Side-chain swaps in a nanobody against a bacterial four helix bundle protein

Target, a four helix bundle protein from bacteria: MVKMDKSYKNLKIWQKADLVFDMVCEDIKNWPNDKVANSISYQVLDSTGSISANIAEGYGRGGPREFEQFLRYSRGSCAETDNWLFKAQKRNFITDSRYKSYEKLMEELNIKESTK

Starting nanobody, numbered sequentially along its chain: EVQLVESGGGLVQPGGSLRLSCAASGRTTVFLAMAWFRQAPGQEREFVAGIRSVDGSTLYADSVRGRFTNSRDNSKNTLYLQMNSLRAEDTAVYYCAASDTLPDEVPTSPSEFQYWGQGTLVTVSS

Predicted structure:
């Protein structure tokens, strides 16, 4: 079996996306155990995971055109993640300050992804 | 809830080395900045070294640059301060601080940190 190229982990944009995923993973541990919180937590984990997964996939397929296309998919996943985090913030599952930190991190991701 | 616990302080001779550790316990969170501060008797708390989590940027106070190394465990739960070539003026209580708010730059003011440890005493004396 050919060994997989794992160099995508050296990409700064991937590392930032991975940090956002870790933040979501830790934050949701403190959310209430009810239908609304569980539904939002499932959705935001999926969308946040897609941010870094799309970066890794675009890197793995090779070529700058293919990479740019997957960065566009990752940008879409950032928008979906913001949607779910906004809903979480409105229900006080995360603080306003924490939501603004997510917003800033994802904005930095979008800028880097568009310039690359 | 979140508790930061420093360890590794003690008595050491000038020119010696110490390694401080800071671990989080209780409810977990991903910190977005962490730093070491120190306070000598009769002095204000001063910045020693800091790390911005998102890009790993580090900053050192001029008085410790080249002698101290600030580093973080990949788990992001533990902050270390390797202190080499210690001097009498390094004698202080050393505090670990952390923030769950994303800073624009490595923060250097105590007011930018929400979580603080109890401190660990470092004494550099002959």
């Amino acid at each position: 079996m050919v060994k997989m190229d794992k160099s995508y982990k050296n990409l700064k944009i991937w590392q930032k996306a991975d940090l956002v995923f870790d933040m979501v993973c830790e934050d949701i541990k403190n959310w209430p155990n009810d239908k609304v919180a569980n539904s939002i937590s499932y959705q935001v984990l999926d969308s946040t995971g897609s941010i870094s997964a799309n970066i890794a996939e675009g890197y793995g397929r090779g070529g700058p055109r293919e990479f740019e296309q997957f960065l566009r998919y990752s940008r879409g996943s950032c928008a979906e993640t913001d949607n779910w985090l906004f809903k979480a913030q409105k229900r006080n599952f995360i603080t306003d300050s924490r939501y603004k930190s997510y917003e800033k991190l994802m904005e930095e991701l979008n800028i880097k992804e568009s310039t690359k | 809830e979140v508790q930061l616990v420093e360890s590794g302080g003690g008595l050491v001779q000038p020119g010696g080395s110490l390694r401080l550790s800071c671990a989080a316990s209780g409810r977990t969170t991903v910190f977005l900045a962490m730093a070491w501060f120190r306070q000598a008797p009769g002095q204000e708390r001063e910045f020693v070294a800091g790390i911005r989590s998102v890009d790993g940027s580090t900053l050192y106070a001029d008085s410790v640059r080249g002698r101290f190394t600030n580093s973080r465990d990949n788990s992001k739960n533990t902050l270390y301060l390797q202190m080499n070539s210690l001097r009498a003026e390094d004698t202080a209580v050393y505090y670990c601080a952390a923030s769950d708010t994303l800073p624009d730059e490595v923060p250097t003011s105590p007011s930018e940190f929400q979580y603080w440890g109890q401190g660990t005493l470092v004494t550099v004396s002959s």

Nothing was measured at the bench; all structures and effects on binding are a model's predictions.

1. The first variant carried R27W and V30P in the binder's CDR1, and predicted affinity fell sharply from that of the starting design. R27 had rested against target N30, while V30 had lain against target D22, M23 and E26, its backbone hydrogen-bonded to target R98. The variant could not be placed reliably on the target. Proline may have distorted the loop, but its effect could not be separated from that of the bulky tryptophan.

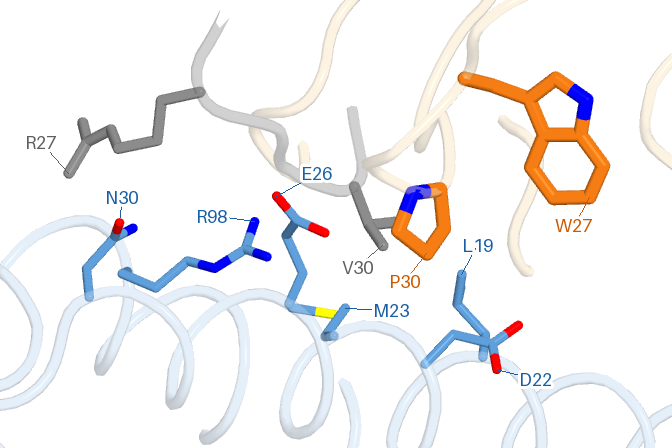
R27W and V30P near target D22, M23, E26, N30 and R98, with old side chains gray, new ones orange and target residues blue. Each close-up shows one of several predicted models, with close polar atoms joined by dashes; the text follows the consensus of the predictions, so the two can differ.

2. The CDR1 swap L32F, also made on the starting design, was predicted to impair binding severely. The leucine had made a nonpolar contact with target M23. No dependable binding geometry emerged for the phenylalanine, so contacts could not explain the loss.

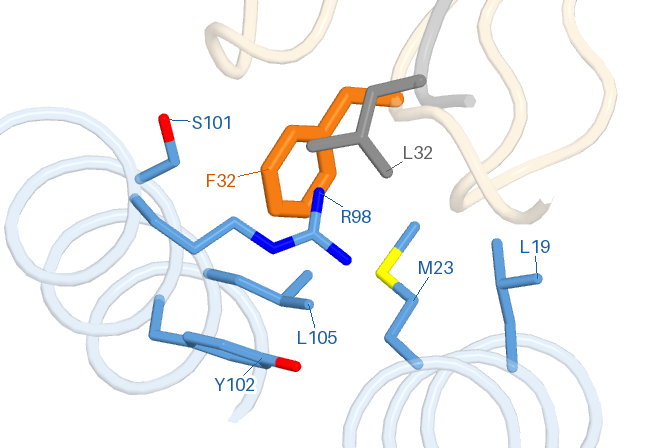
L32F among target L19, M23, R98, S101 and L105.

3. With L32M at the same position, the design was far inferior by the score. Methionine is hydrophobic and flexible, yet the modelled complex was too uncertain to show whether it preserved leucine's contact with target M23. The starting design remained the running best.

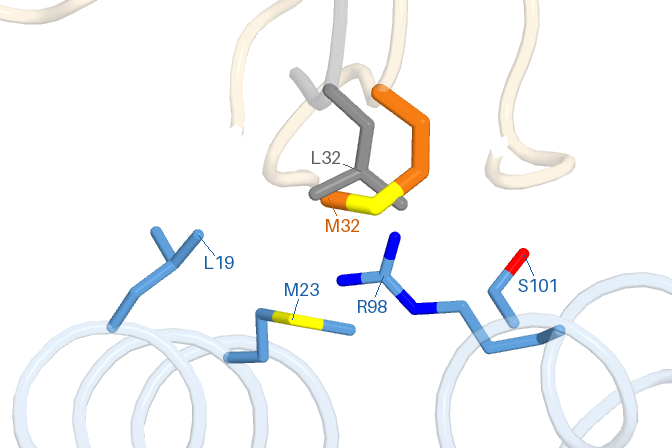
L32M beside target L19, M23, R98 and S101.

4. T101V and L102Y were made together in CDR3, and predicted affinity rose. V101 gave up threonine's hydrogen bond to target S97 and only grazed the surface. Y102 kept leucine's packing against target S101, K104 and L105 and its backbone bond to S101, though not that to K104. It also reached target E108 and hydrogen-bonded to it, while binder R52 lost its salt bridge to E108 and binder V54 left L105. The longer, hydroxyl-tipped ring plausibly helped, although neither swap was tested alone. Both entered the running best.

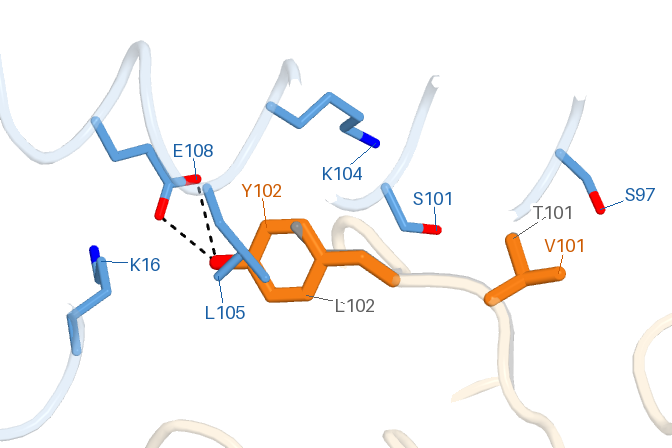
T101V and L102Y with target S97, S101, K104, L105 and E108.

5. V30I, in CDR1, was predicted to impair binding and was set aside. Isoleucine retained the contacts with target M23 and E26 and the backbone bond to target R98, but lost valine's contact with target D22. In this setting, the extra carbon may have shifted how the residue sat on the helix.

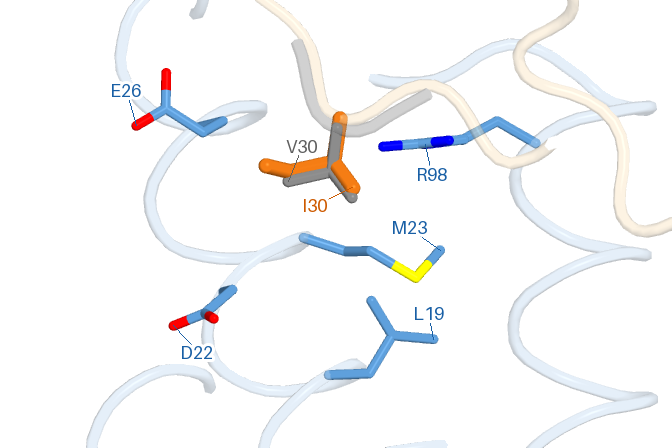
V30I against target L19, D22, M23, E26 and R98.

6. The CDR3 pair Y102F and D104T lowered predicted affinity. Phenylalanine occupied the same patch as tyrosine but had no hydroxyl for target E108, and threonine reduced the salt bridge with target K104 to a glancing contact. Binder R52 and V54 regained their earlier partners, whereas CDR1 lost contacts with target E26, N30 and R98. Either missing polar group could have contributed, and neither swap was kept.

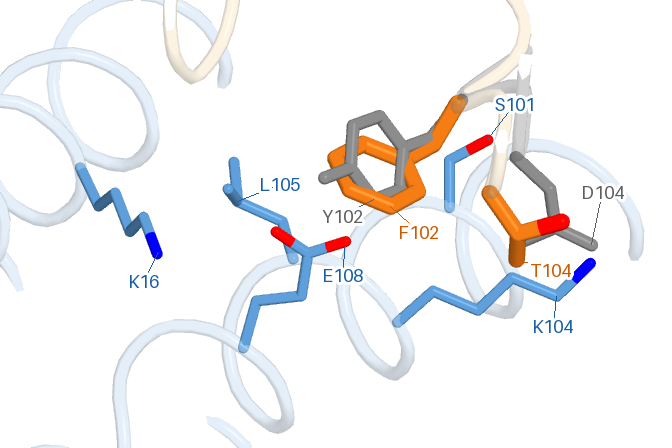
Y102F and D104T near target S101, K104, L105 and E108.

7. V30I was combined with S53R in CDR2, giving a variant superior by the score. S53 had no lasting contact with the target, but the long arginine side chain reached target L19. I30 lay against target D22, M23 and E26, as valine had. Since V30I alone had been unfavorable on the same background, the gain appeared to come from S53R, directly or by helping the isoleucine settle. The running best took on both swaps.

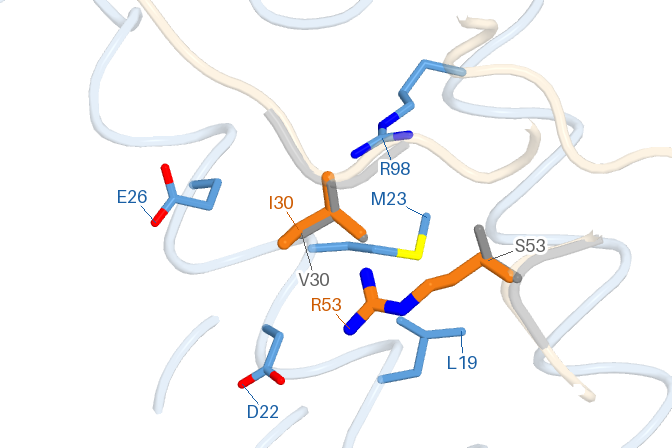
V30I and S53R with target L19, D22, M23, E26 and R98.

8. After T28D in CDR1 and Y102D in CDR3, predicted affinity fell. D28 formed a salt bridge with target K29, but replaced threonine's hydrogen bond to target E26 with a close approach of negative charges. D102 paired with target K104 while giving up the ring's packing and the hydrogen bond to target E108. The new salt bridges apparently did not make up for the repulsion and lost surface, and the variant was dropped.

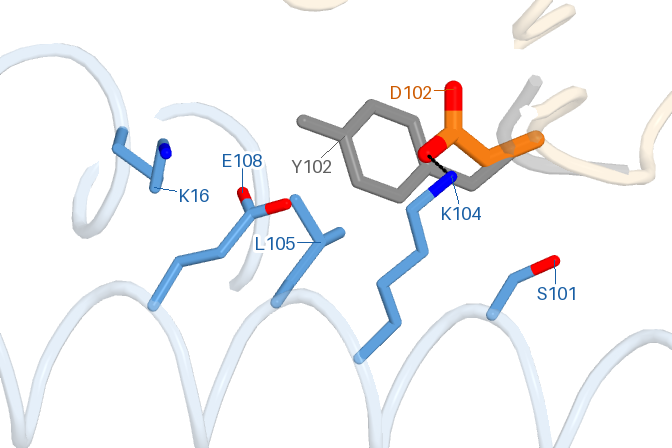
Y102D beside target S101, K104, L105 and E108.

9. L32V in CDR1 with Y102S in CDR3 was far inferior to the running best by the score. Both swaps shortened side chains that had touched the target, L32 at M23 and Y102 along the helix from S101 to E108. Lost packing was a reasonable explanation, but there was no trustworthy model of the complex to confirm it.

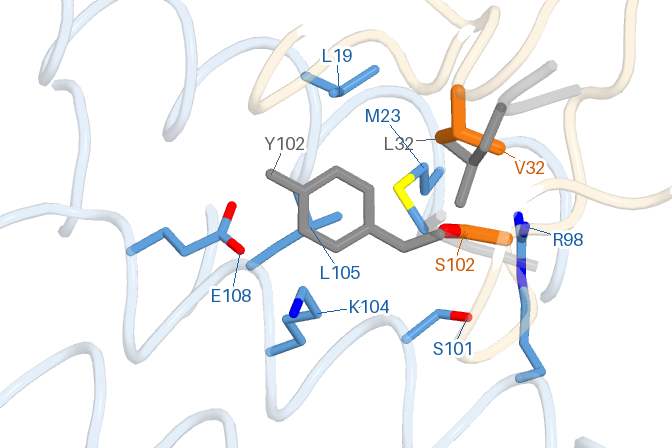
L32V and Y102S among target M23, S101, K104, L105 and E108.

10. T28R and I30L, both in CDR1, left predicted affinity essentially unchanged. R28 exchanged the hydrogen bond to target E26 for a salt bridge with target D27, though it also approached the positive target R98. L30 touched target L19, D22 and E26, but lost target M23 and the backbone bond to R98. Gains and losses may have cancelled, and the running best stood.

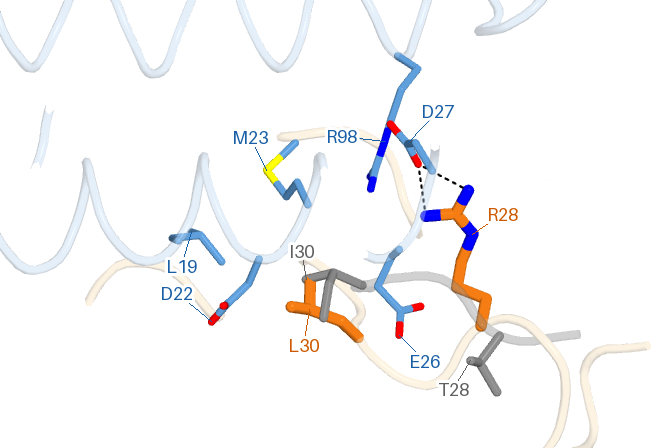
T28R and I30L near target L19, D22, M23, E26, D27 and R98.

11. Pairing I30T in CDR1 with Y102I in CDR3 was predicted to impair binding greatly. Threonine offered less nonpolar surface where I30 had met target M23, and isoleucine lacked the ring and hydroxyl with which Y102 had reached target E108. The variant's placement was uncertain, leaving its contacts and each swap's share of the loss unknown.

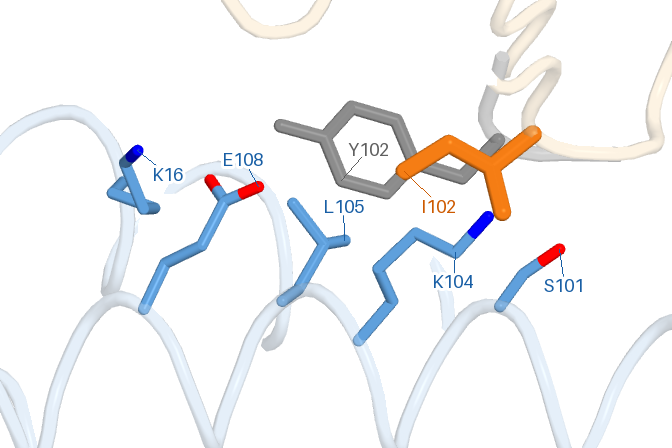
Y102I with target S101, K104, L105 and E108.

12. With Y102E and S109D in CDR3, predicted affinity fell steeply. Glutamate still lay along target S101, K104 and L105, but put a negative charge beside target E108, where tyrosine had made a hydrogen bond. Binder position 109 had no persistent contact before or after. Elsewhere, CDR1 gained hydrogen bonds to target E26, and binder D100 lost its backbone bond to target R98. Repulsion from E108 seemed the likeliest cause, although an indirect effect of S109D remained possible.

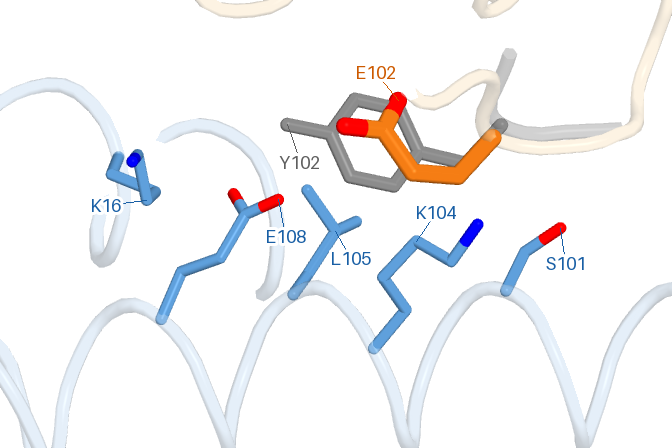
Y102E next to target S101, K104, L105 and E108.

13. The CDR3 swaps D100S and Y102R produced a design much inferior by the score. D100 had bonded to target R98 through its backbone, and Y102 had covered the helix beside target E108. Arginine could in principle pair with E108, but would also lie near the positive target K104. No reliable arrangement was found, so the cause stayed unresolved.

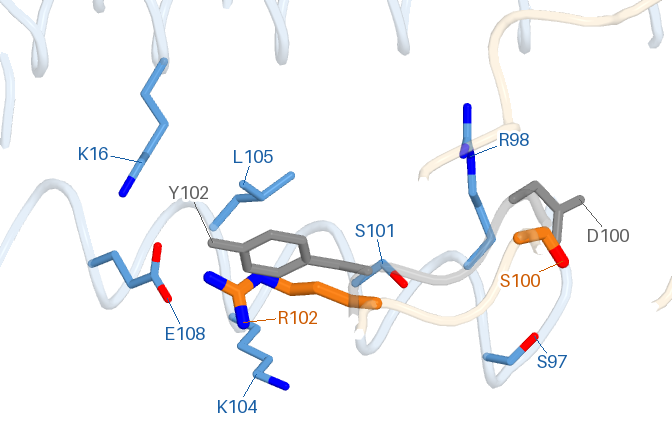
D100S and Y102R, overlaid on the earlier design's pose, with target S97, R98, S101, K104 and E108.

14. T28R on its own was predicted to improve binding and joined the running best. The arginine again traded the hydrogen bond to target E26 for a salt bridge with target D27, despite the nearby target R98. Binder T29 and the backbone of I30 took up hydrogen bonding to E26, while I30 released R98 and binder V54 left target L19. A positive side chain appeared to suit this acidic stretch, and the comparison with variant 10 suggested that I30L had offset the benefit there.

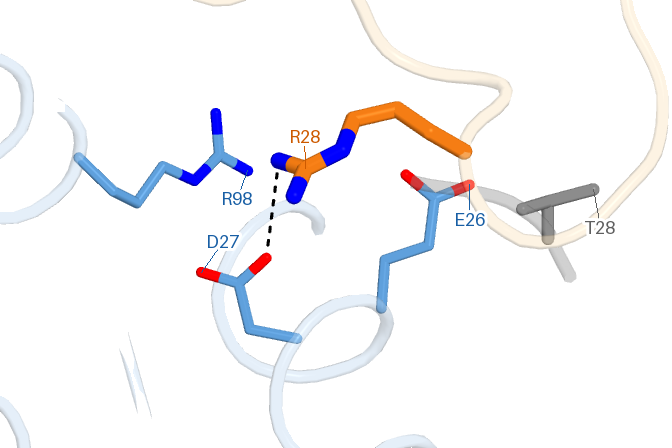
T28R beside target E26, D27 and R98.

15. I30T in CDR1 and Y102F in CDR3 together reduced predicted affinity. T30 kept the contacts with target D22 and E26 and added a side-chain hydrogen bond to E26. F102 stayed against the helix but could not hydrogen-bond to target E108. As in variant 6, the decline was consistent with a useful role for the tyrosine hydroxyl, though a second swap again clouded the attribution. Neither was retained.

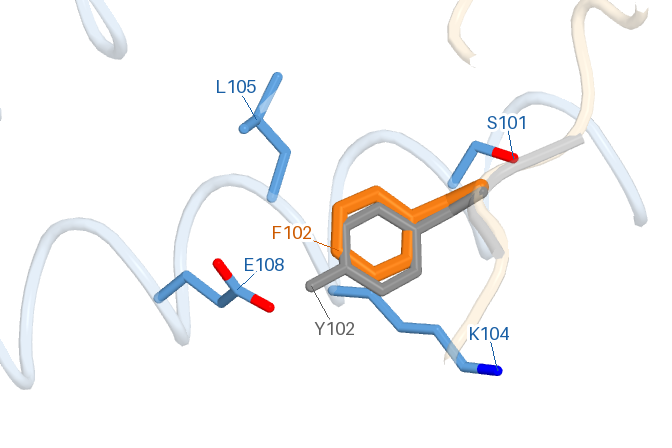
Y102F against target S101, K104, L105 and E108.

16. A variant with L32F in CDR1 and E112D in CDR3 was about level with the running best by the score and was not adopted. L32 by now touched target M23 and L105, and the larger phenylalanine extended this to target S101. Binder D100 lost its backbone bond to target R98, perhaps offsetting the added packing, while position 112 made no stable contact in either form. The contrast with variant 2 suggested that tolerance of the ring depended on the rest of the binder.

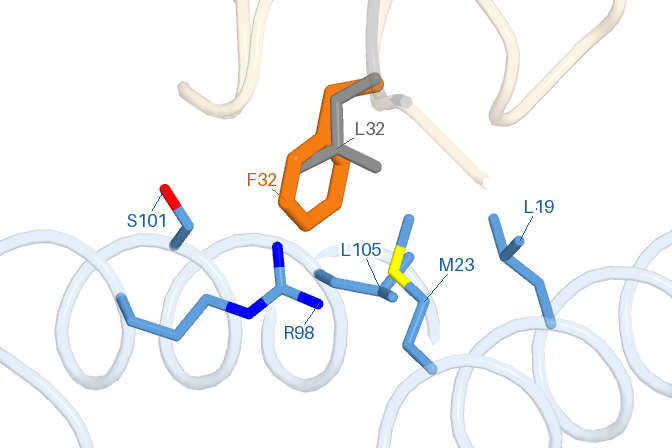
L32F with target L19, M23, R98, S101 and L105.

17. When L32F was paired with P103T in CDR3, predicted affinity rose, and both swaps passed into the running best. F32 again spanned target M23, S101 and L105, and binder D100 again lost its bond to target R98. Neither proline nor threonine at 103 engaged the target consistently, so the contacts did not explain the difference from variant 16. Removing proline's backbone constraint may have let CDR3 accommodate the ring.

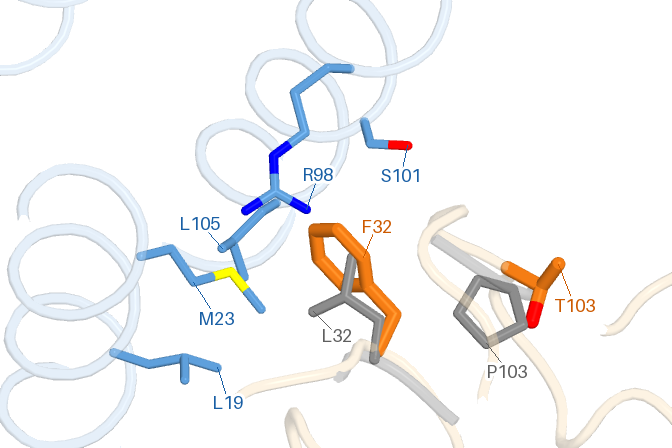
L32F and P103T, shown with target L19, M23, R98, S101 and L105.

18. R28Y in CDR1 made no appreciable difference to predicted binding. Tyrosine replaced the salt bridge to target D27 with a hydrogen bond, and leaned against target R98 without arginine's charge repulsion. Weaker attraction and relief of repulsion may have balanced. The running best kept R28.

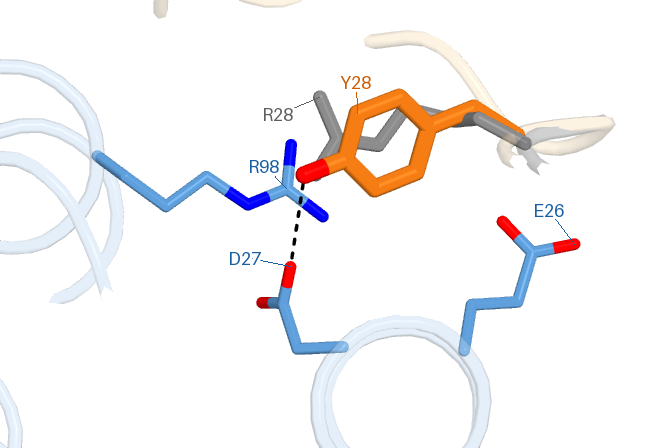
R28Y near target E26, D27 and R98.

The best design overall was variant 17, which carried T28R, V30I, L32F, S53R, T101V, L102Y and P103T. It was far superior to the starting nanobody by the score, and its interface was predicted with confidence.

Final sequence: EVQLVESGGGLVQPGGSLRLSCAASGRRTIFFAMAWFRQAPGQEREFVAGIRRVDGSTLYADSVRGRFTNSRDNSKNTLYLQMNSLRAEDTAVYYCAASDVYTDEVPTSPSEFQYWGQGTLVTVSS

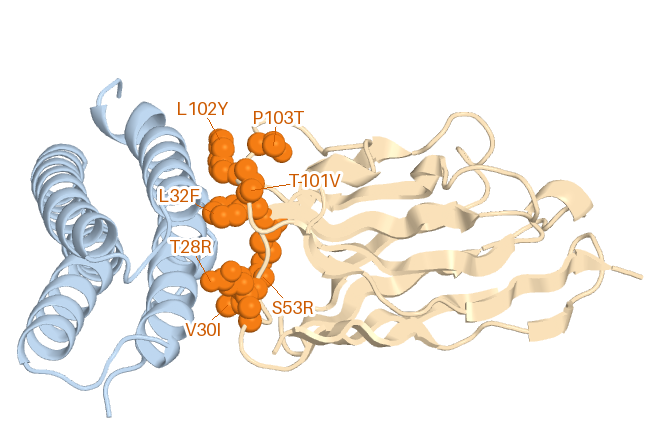
The whole final complex, with the target pale blue, the binder pale orange and side chains that differ from the start as orange spheres.

Taken together, the predictions favored a binder that covered the nonpolar patch of target L19, M23 and L105 and supplied polar partners for the acidic residues around it. At binder position 102 they favored tyrosine, with its ring along target S101, K104 and L105 and its hydroxyl at E108, which also paired with binder R52. Every variant that replaced this tyrosine, whether with a charged, small, aliphatic or plain aromatic side chain, had lower predicted affinity, although each carried a second swap.

In CDR1, the predictions favored arginine or tyrosine at 28 to reach target D27, with binder T29 hydrogen-bonded to target E26 and binder R27 to target N30. Position 30 suited a branched hydrophobic residue against target D22, M23 and E26, though isoleucine was carried forward only alongside binder R53, whose long side chain reached target L19. Position 32 suited leucine or, in the later background, phenylalanine bridging target M23 and L105.

The changes to avoid, on the evidence of paired swaps, were acidic side chains at binder 28 or 102, facing target E26 and E108, and proline or threonine at binder 30. Methionine at 32 was strongly disfavored in the starting design. V30I and L32F were each predicted to impair binding alone yet ended up in the best design, so a swap's predicted value had to be judged together with the residues around it.